User: The target is a carrier domain-containing protein from Pseudomonas, and the sequence I have may be only one domain of it. The binder is a 92-residue minibinder.

Target sequence: MVSSLERVEIEREVIEILSGSLMQSDRLIGSDSQLVKDLYVDSIVLIEMILELNERFGIELFEVEVAEWKTVREICRSVESCIVQKL

Starting binder: MERRFALLRSFGIIFVAFDIHGDGREFLREIRRDMLRELDAAGDPERLEAFAERLKEAIREEFRLIYARFESSRKRRRARRVRDRLIERFDQ

Co-folded model of the target and the binder:
């Protein structure tokens, strides 16, 4: 069970990780931002992001969920789901 | 069982990330297929560890091929760092 406040915090941390990996202002990254088309994430950056997310949130993201990622919102949903499943 | 899940998760991440940009897709797909075969067998722990060592070596070689295409020292250093983090997961 993830509250609305926890969901906002997850999104903020995800955007911080993306901002750091992409060397872009977090103000330019929103939940509708597309990883490839808007943010130009390449394969090495994506792997680094996933490893950072796993470490930051103490989770293990699954291939089937990662395969469906197109936007930041989907990353946040996967992180939230993994946190709930871990509990 | 925990070892098998760690291998599967680490590989899945690599496979998906490379699939988006077409980097090493055929190579990683074949290794993923071999891994699923090894996990489906009633696995001998020695056999699983031998496969894990082969996997780490394959990852090192594939990353070397990928970063050789980079023209930026910064991108190459990032790729080596990412490679080392991935390989460390297989030793956990």
């Amino acid at each position: 069970m993830v509250s609305s406040l926890e969901r906002v915090e997850i999104e903020r941390e995800v955007i911080e990780i993306l901002s750091g990996s992409l060397m872009q202002s977090d103000r330019l990254i929103g939940s509708d931002s597309q990883l490839v088309k808007d943010l130009y994430v390449d394969s090495i950056v994506l792997i680094e992001m996933i490893l950072e997310l796993n470490e930051r949130f103490g989770i293990e993201l699954f291939e089937v969920e990662v395969a469906e990622w197109k936007t930041v919102r989907e990353i946040c949903r996967s992180v939230e789901s993994c946190i709930v499943q871990k509990l | 069982m925990e070892r098998r899940f760690a291998l599967l998760r680490s590989f899945g991440i690599i496979f998906v990330a490379f699939d988006i940009h077409g980097d090493g897709r055929e190579f990683l797909r074949e290794i993923r297929r071999d891994m699923l075969r090894e996990l489906d067998a009633a696995g001998d722990p020695e056999r699983l560890e031998a496969f894990a060592e082969r996997l780490k070596e394959a990852i090192r070689e594939e990353f070397r091929l990928i970063y050789a295409r980079f023209e930026s020292s910064r991108k190459r250093r990032r790729a080596r760092r990412v490679r080392d983090r991935l390989i460390e997961r297989f030793d956990q």

Model: Every structure and every binding outcome we discuss is computed, not measured, so read each effect as a model's prediction.

User: Start with R81I+R85I, both on the binder's helix 4. Arg85 packs on target Leu51 and forms salt bridges with target Glu52 and Glu55, while Arg81 only grazes target Glu48. In a hypothetical where the running best acquires both substitutions, which direction would binding move?

Model: Downward, most likely, and by a large predicted margin. The starting design remains the running best. The model no longer settles on a trustworthy placement, so there are no new contacts to read. A likely reason is charge: isoleucine cannot pair with the target's glutamates as arginine does. Because the two changes come together, neither can be blamed alone.

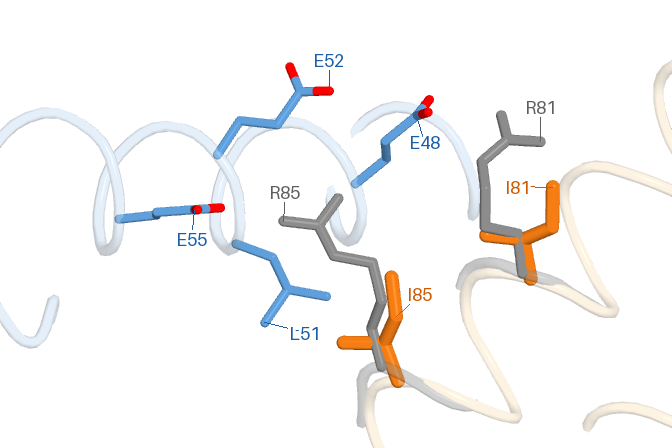
R81I+R85I on helix 4, with the old side chains in gray, the new ones in orange and target residues Glu48, Leu51, Glu52 and Glu55 in blue. Throughout, dashed lines are the polar contacts of just the one model drawn; a bond that most other predictions lack is treated as absent in the text.

User: Now R32Q+R81M+V82Q. Arg32, on helix 2, has no steady target contact, and Arg81 still just grazes Glu48. Val82, on helix 4, packs on target Ile44, Ile47 and Glu48. Is binding gained or reduced?

Model: Reduced, with a large predicted loss, so the start stays the running best. Again the model gives no dependable pose. Val82 has the most contact to lose, and a polar glutamine probably suits the two target isoleucines less well than valine does. That is an inference, since three substitutions arrive at once.

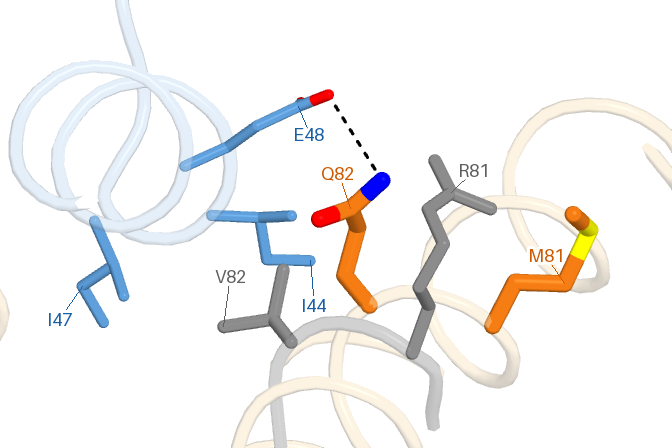
V82Q and R81M on helix 4, drawn with target residues Ile44, Ile47 and Glu48.

User: Next, I13V alone. Ile13 sits on helix 1 and packs on target Ile47 and Ile50. Tighter or looser binding after it?

Model: Neither, really; predicted binding is about the same, and the running best doesn't change. Val13 keeps Ile50, drops Ile47, and picks up target Phe62, Glu63 and Val66. Elsewhere, binder Ala17 and Phe18 stop packing on target Ser43, though Ala17 now hydrogen-bonds to it through its own backbone. Binder Ala79 gains Ile44, and Arg78 no longer packs on Glu48. One small hydrophobic residue replaces another here, which may be why little changes overall.

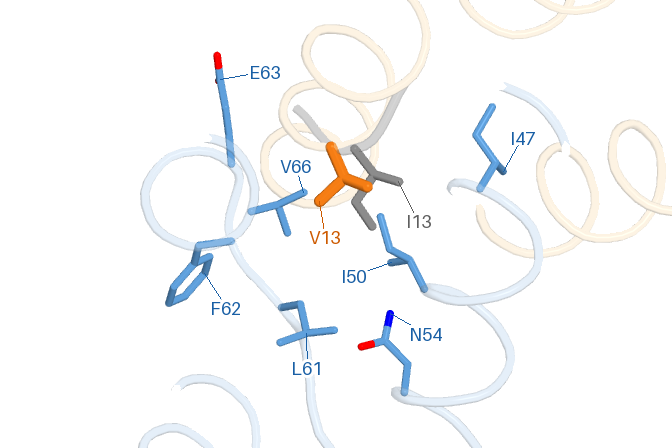
I13V on helix 1, drawn with target residues Ile47, Ile50, Asn54, Leu61, Phe62, Glu63 and Val66.

User: Then I13A+H21S on the start, both on helix 1. Ile13 has the contacts you just heard. His21 packs on target Asp42, and its side chain hydrogen-bonds to the backbone of target Val41. Tell me plainly whether the pair helps or harms the binder's binding.

Model: Helps, in the prediction, and this variant becomes the running best. Ala13 now packs on target Phe62 and Val66. Ser21 packs on Asp42 and Ser43, and its side chain hydrogen-bonds to the backbone of Ser43. Nearby, binder Ile14 gains Ile47 and Ile50, binder Ser10 gains Glu60, and Ala17 loses Ser43 and Ile47. The smaller side chains may let helix 1 sit differently, but the contacts don't show which substitution matters more.

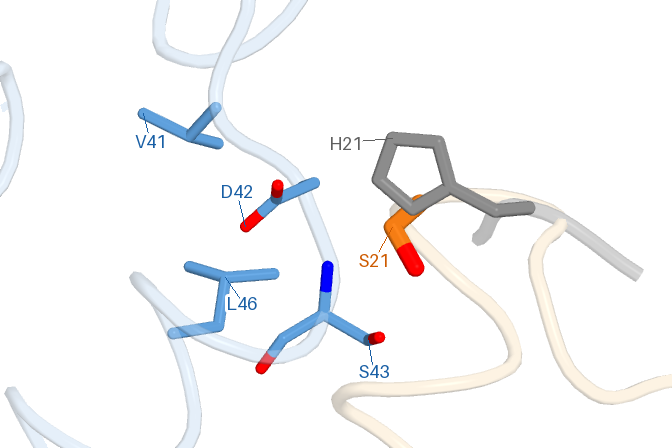
H21S on helix 1, drawn with target residues Val41, Asp42, Ser43 and Leu46.

User: From there, V16A. Val16, on helix 1, packs on target Glu63, Val66 and Ala67. Does it weaken or strengthen binding to the target?

Model: Strengthens, by prediction, and V16A is carried forward. Ala16 keeps Val66 and Ala67 and gives up Glu63. Since a contact is lost rather than gained, the benefit isn't obvious from the contacts; a smaller residue may simply fit this spot more easily.

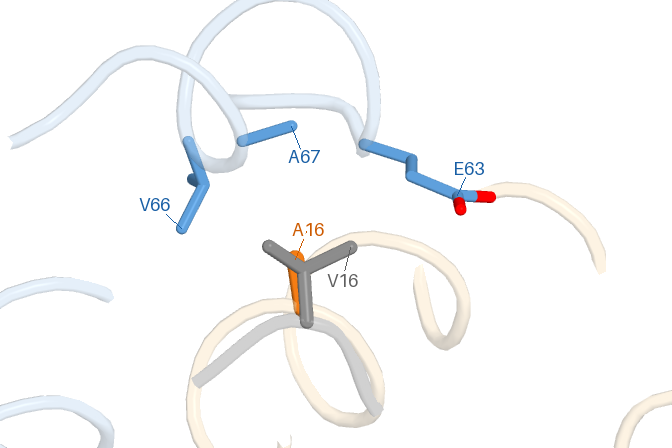
V16A on helix 1, drawn with target residues Glu63, Val66 and Ala67.

User: Try A13M+R78K+R85E. Ala13 packs on target Ile50, Phe62 and Val66. Arg78, on helix 4, packs on Ser21 and Ile44 of the target, hydrogen-bonds through its side chain to the backbone of that Ser21, and forms a salt bridge with Glu48. Arg85 still holds Leu51, Glu52 and Glu55. Which direction would binding move?

Model: Downward, most likely, and a long way. The running best keeps Ala13, Arg78 and Arg85. No reliable pose comes out of the model. The clearest suspect is R85E, which would set a negative charge where the old arginine faced two target glutamates, so attraction would become repulsion. Still, the three substitutions are never separated here.

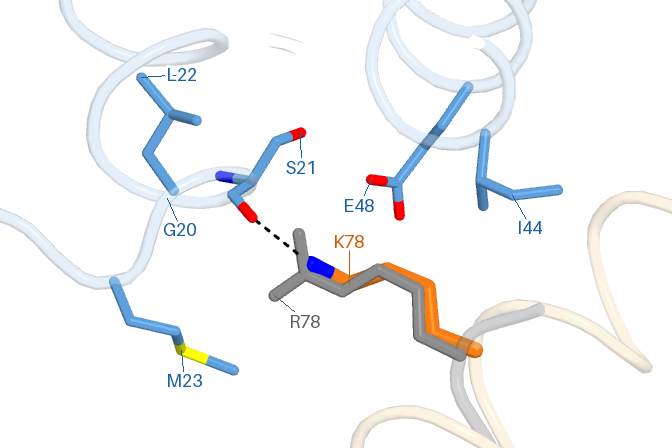
R78K on helix 4, drawn with target residues Gly20, Ser21, Leu22, Met23, Ile44 and Glu48.

User: What about V82I+R85L+L86W, all on helix 4? Val82 packs on Ile44, Ile47 and Glu48, Arg85 is as before, and Leu86 packs on target Ile47 and Leu51. Is binding gained or reduced?

Model: Reduced, again with a large predicted drop, and the running best stands. The model can't place this variant with confidence. Leucine removes the positive charge that pairs with Glu52 and Glu55, which probably contributes. How much the larger side chains at 82 and 86 matter can't be told from this combination.

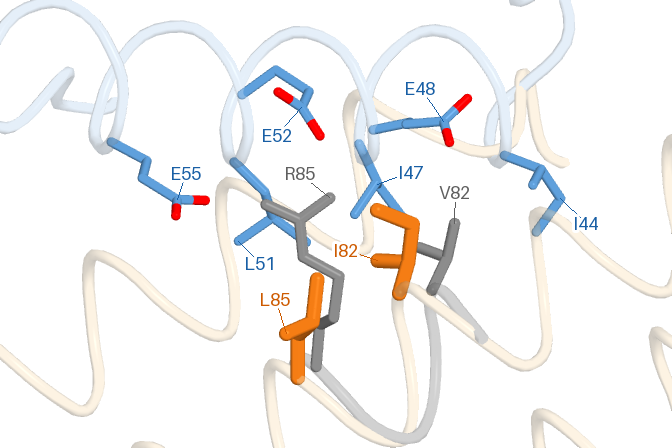
V82I and R85L, with the variant laid onto the earlier design's pose, drawn with target residues Ile44, Ile47, Glu48, Leu51, Glu52 and Glu55.

User: Consider I20K+F70R. Ile20, on helix 1, packs on target Leu46 and Val66. Phe70, in a loop of the binder, packs on target Ile44. Tighter or looser?

Model: Looser, by prediction, though the loss is less severe than the large ones so far. The variant is not kept. The new residues do find partners: Lys20 packs on target Ala67 and Trp69 and hydrogen-bonds to their backbones, and Arg70 forms a salt bridge with Asp42. Those polar contacts apparently don't repay the hydrophobic ones given up, and which exchange costs more is unclear.

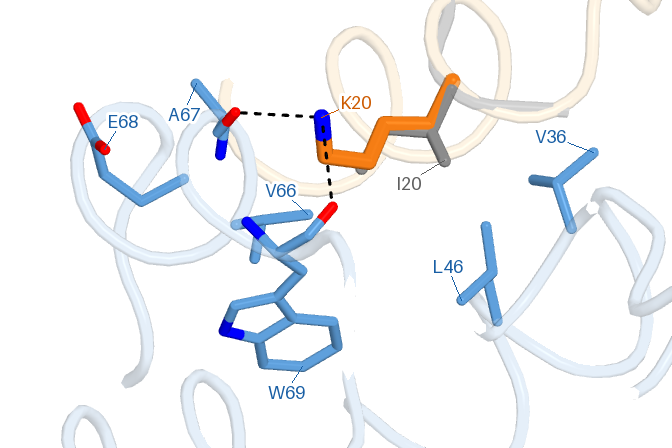
I20K on helix 1, drawn with target residues Val36, Leu46, Val66, Ala67, Glu68 and Trp69.

User: S10A+V82A next. Ser10, on helix 1, hydrogen-bonds to target Glu60 and packs on it. Val82 has its usual Ile44, Ile47 and Glu48. Does this pair help or harm the binder's binding?

Model: Harms, and the predicted damage is large, so the running best is unchanged. Ala10 has no steady target contact, and Ala82 merely skims Ile47, Glu48 and Leu51. Binder Ala16 regains Glu63, which doesn't offset the rest. Alanine is smaller than valine, so thinner hydrophobic contact at 82 is a reasonable explanation, but the loss at Ser10 happens at the same time.

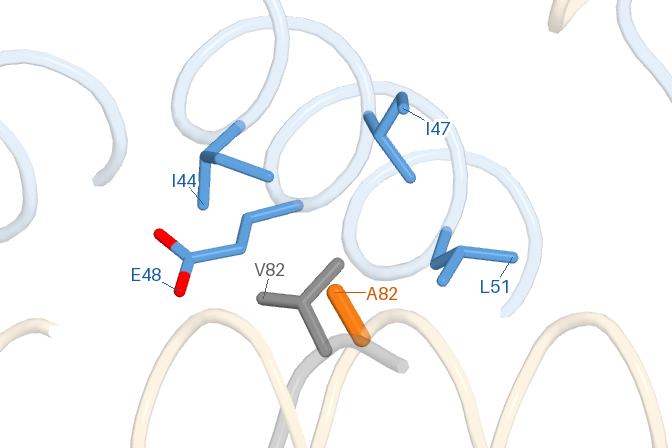
V82A on helix 4, drawn with target residues Ile44, Ile47, Glu48 and Leu51.

User: Now S10L+E62A+I66V. Ser10 has the Glu60 contacts just described. Glu62, on the binder's helix 3, has no steady target contact, and Ile66, on the same helix, packs on target Ile44. Does the trio weaken or strengthen binding?

Model: Strengthens, in the prediction, and all three substitutions join the running best. Leu10 and Ala62 have no steady target contact, while Val66 still packs on Ile44. Binder Arg9 gains a salt bridge with Glu60. Against that, Ala13 loses Phe62, Ser21 loses its hydrogen bond to the backbone of Ser43, and binder Asp23 stops packing on Ser43. The new salt bridge may help, but the contacts don't settle which substitution brings the gain.

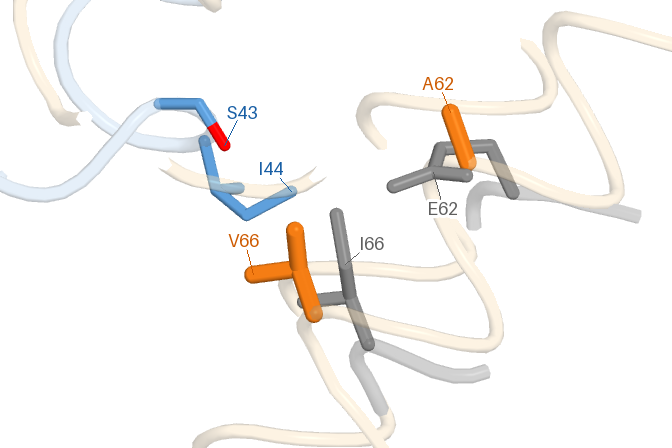
E62A and I66V on helix 3, drawn with target residues Ser43 and Ile44.

User: Take A17L+F18Y+I20V, all on helix 1. Ala17 packs on target Leu46, Phe18 on Ser43 and Ile47, and Ile20 on Leu46 and Val66. Which direction would binding move?

Model: Downward, most likely, with a large predicted loss; the running best keeps its original trio. The binder shifts on the target. Leu17 now packs on Ala67, Tyr18 on Val36, Ser43 and Leu46, and Val20 on nothing steady. Binder Arg3 reaches Glu60 and Leu10 reaches Glu63 and Val66, but Arg9 loses its salt bridge with Glu60 and its contact with Phe62, and Ala13 loses Ile50. The bulkier Leu17 may push the helix out of place, though the other two changes could share the blame.

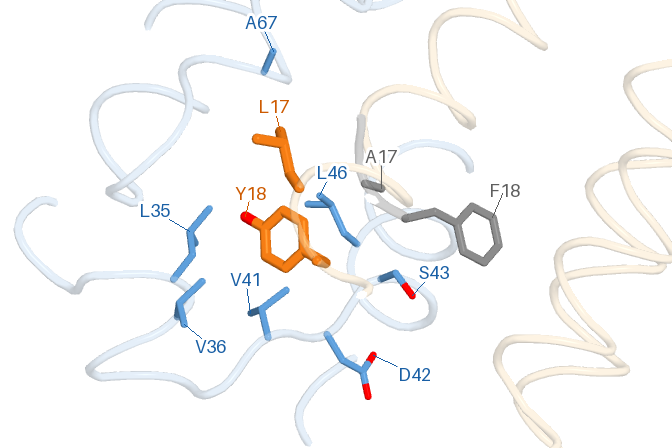
A17L and F18Y, with the old binder laid onto the new pose, drawn with target residues Leu35, Val36, Val41, Asp42, Ser43, Leu46 and Ala67.

User: S21F alone, near the end of helix 1. Ser21 packs on target Asp42 and Ser43. Is binding gained or reduced?

Model: Gained, by prediction, and Phe21 enters the running best. It keeps Asp42 and Ser43 and adds target Val36 and Val41. Binder Ile14 also gains Ile50 and Arg78 gains Ile44, while Ile20 loses Leu46. The likely reason is that a large aromatic side chain covers hydrophobic surface that serine is too small and polar to use.

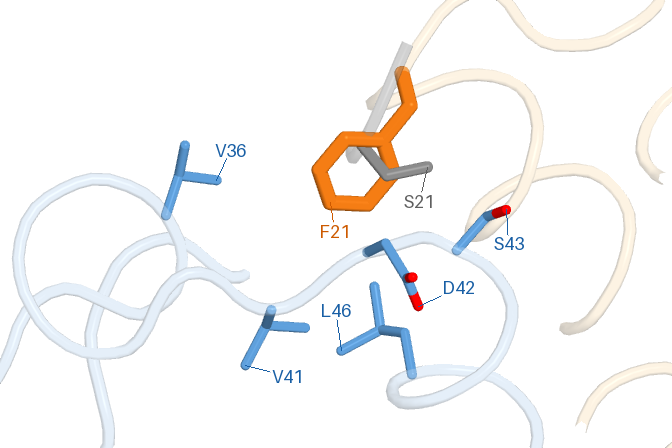
S21F on helix 1, drawn with target residues Val36, Val41, Asp42, Ser43 and Leu46.

User: And F18E, also alone? Phe18 packs on target Ser43 and Ile47. Tighter or looser?

Model: Looser, and by a large predicted margin, so Phe18 stays in the running best. Glu18 keeps Ser43 but loses Ile47, and the binder shifts. Arg9 swaps Glu60, salt bridge included, and Phe62 for Glu63; Leu10 picks up Ile50 and Ala13 picks up Glu63. A charged side chain is probably a poor stand-in for an aromatic one beside a target isoleucine.

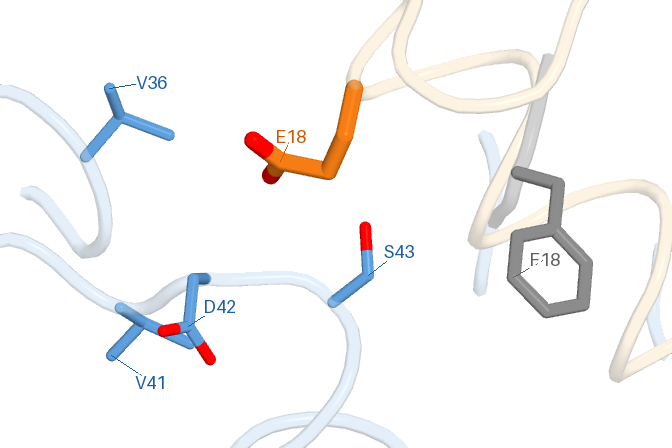
F18E on helix 1, with the old binder laid onto the new pose, drawn with target residues Val36, Val41, Asp42 and Ser43.

User: K75F, on helix 4. Lys75 has no steady target contact. Does it help or harm the binder's binding?

Model: Helps, according to the prediction, and Phe75 is carried forward. Yet Phe75 has no steady target contact either, and no other contact changes are seen. The contacts leave this gain unexplained.

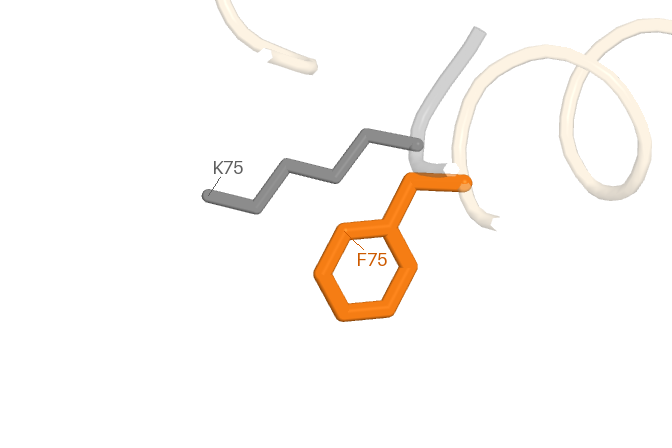
K75F on helix 4, at a position with no target residue close enough to draw.

User: V82P by itself, then. Val82 still packs on Ile44, Ile47 and Glu48. Does it weaken or strengthen binding?

Model: Weakens, with a large predicted loss, and the running best keeps Val82. Pro82 only skims Ile44, Ile47, Glu48 and Leu51. Binder Arg78 trades its salt bridge with Glu48 and its hydrogen bond to the backbone of target Ser21 for a salt bridge with Asp42. Proline tends to disrupt helices, which probably disturbs this stretch of helix 4.

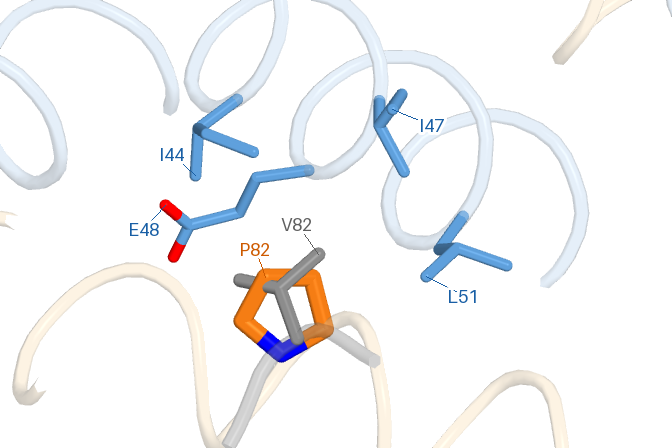
V82P on helix 4, drawn with target residues Ile44, Ile47, Glu48 and Leu51.

User: F5E, at the start of helix 1, where Phe5 has no steady target contact. Which direction would binding move?

Model: Downward, most likely, and far. The running best is unchanged. Glu5 has no steady target contact either, so the interface doesn't account for the loss. Phe5 may matter to the binder's own packing, but that is only a guess.

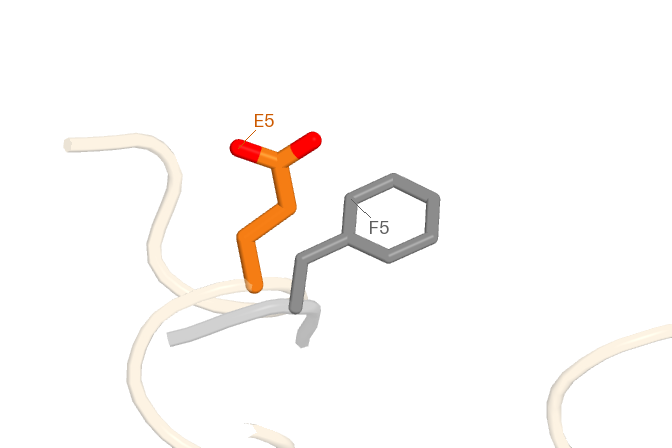
F5E on helix 1, at a position with no target residue close enough to draw.

User: I20P? In the running best, Ile20 only grazes target Leu46, Val66, Ala67 and Trp69. Is binding gained or reduced?

Model: Reduced, with a large predicted loss, so Ile20 stays. The model finds no placement it can stand behind. With so little contact at stake, the likelier problem is proline's poor fit within a helix.

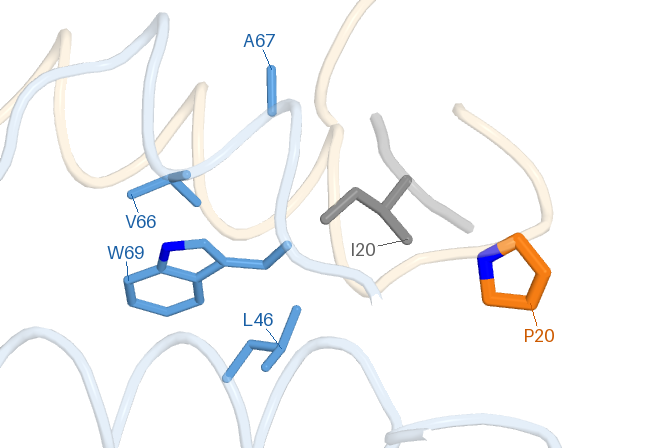
I20P on helix 1, with the variant laid onto the earlier design's pose, drawn with target residues Leu46, Val66, Ala67 and Trp69.

User: A13P+I14K+R32Q. Ala13 packs on target Ile50, Ile14 on Ile47 and Ile50, and Arg32 now forms a salt bridge with target Glu63. Tighter or looser?

Model: Looser, by a large predicted margin, and the running best stands. No credible pose emerges. Each change has a plausible cost: a proline within helix 1, a charge placed against target isoleucines, and a lost charge pair with Glu63. The combination doesn't say which dominates.

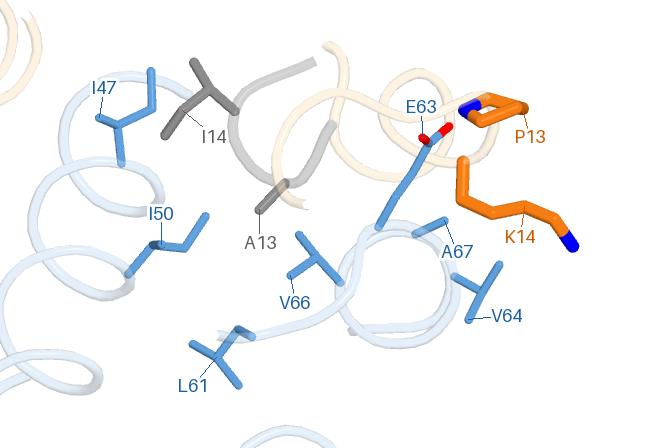
A13P and I14K on helix 1, with the variant laid onto the earlier design's pose, drawn with target residues Ile47, Ile50, Leu61, Glu63, Val64, Val66 and Ala67.

User: So which design ends up on top, and how does it differ from the start?

Model: The K75F variant is the overall best, predicted to bind far better than the start. It carries S10L, I13A, V16A, H21F, E62A, I66V and K75F.

Final binder: MERRFALLRLFGAIFAAFDIFGDGREFLREIRRDMLRELDAAGDPERLEAFAERLKEAIREAFRLVYARFESSRFRRRARRVRDRLIERFDQ

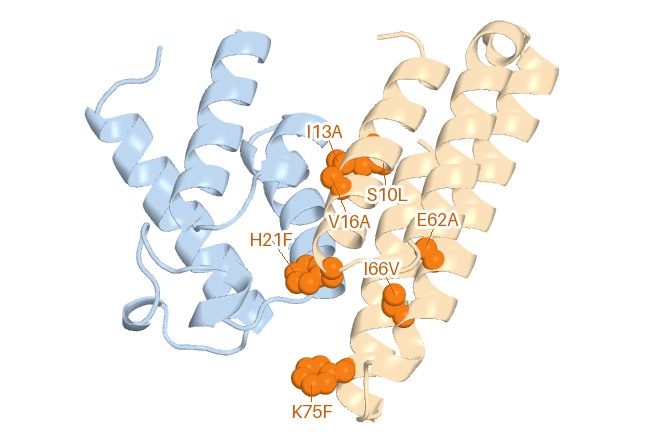
The whole final complex, with the target in pale blue, the binder in pale orange and the side chains that differ from the start as orange spheres.

User: What does this target want from a binder?

Model: The predictions favor a hydrophobic center with positive charge around it. On helix 1, position 21 favors a large aromatic: phenylalanine beats serine on its own, reaching Val36, Val41 and Leu46 of the target. Position 18 also favors phenylalanine; glutamate alone is costly there, and tyrosine appears only in a losing combination. Position 16 favors alanine over valine. Position 13 accepts small hydrophobics: valine changes little, and alanine comes in with a winning pair. Ile14 packs on Ile47 and Ile50, and its one replacement, lysine, is in a losing trio.

On helix 4, Val82 sits against Ile44, Ile47 and Glu48. Every replacement there goes with a large predicted loss, although only proline is tested alone. Arg85 answers Glu52 and Glu55, and Arg78 answers Glu48. Isoleucine, leucine and glutamate at 85, and lysine at 78, all fall in losing combinations, so keeping both arginines is the cautious choice. Arg9 and Arg32 add charge pairs with Glu60 and Glu63.

What to avoid is proline within the helices, negative charge at 18 and probably at 85, and polar replacements for buried hydrophobics. Residues away from the interface count too: K75F is predicted to help and F5E to hurt badly, with no target contact to explain either.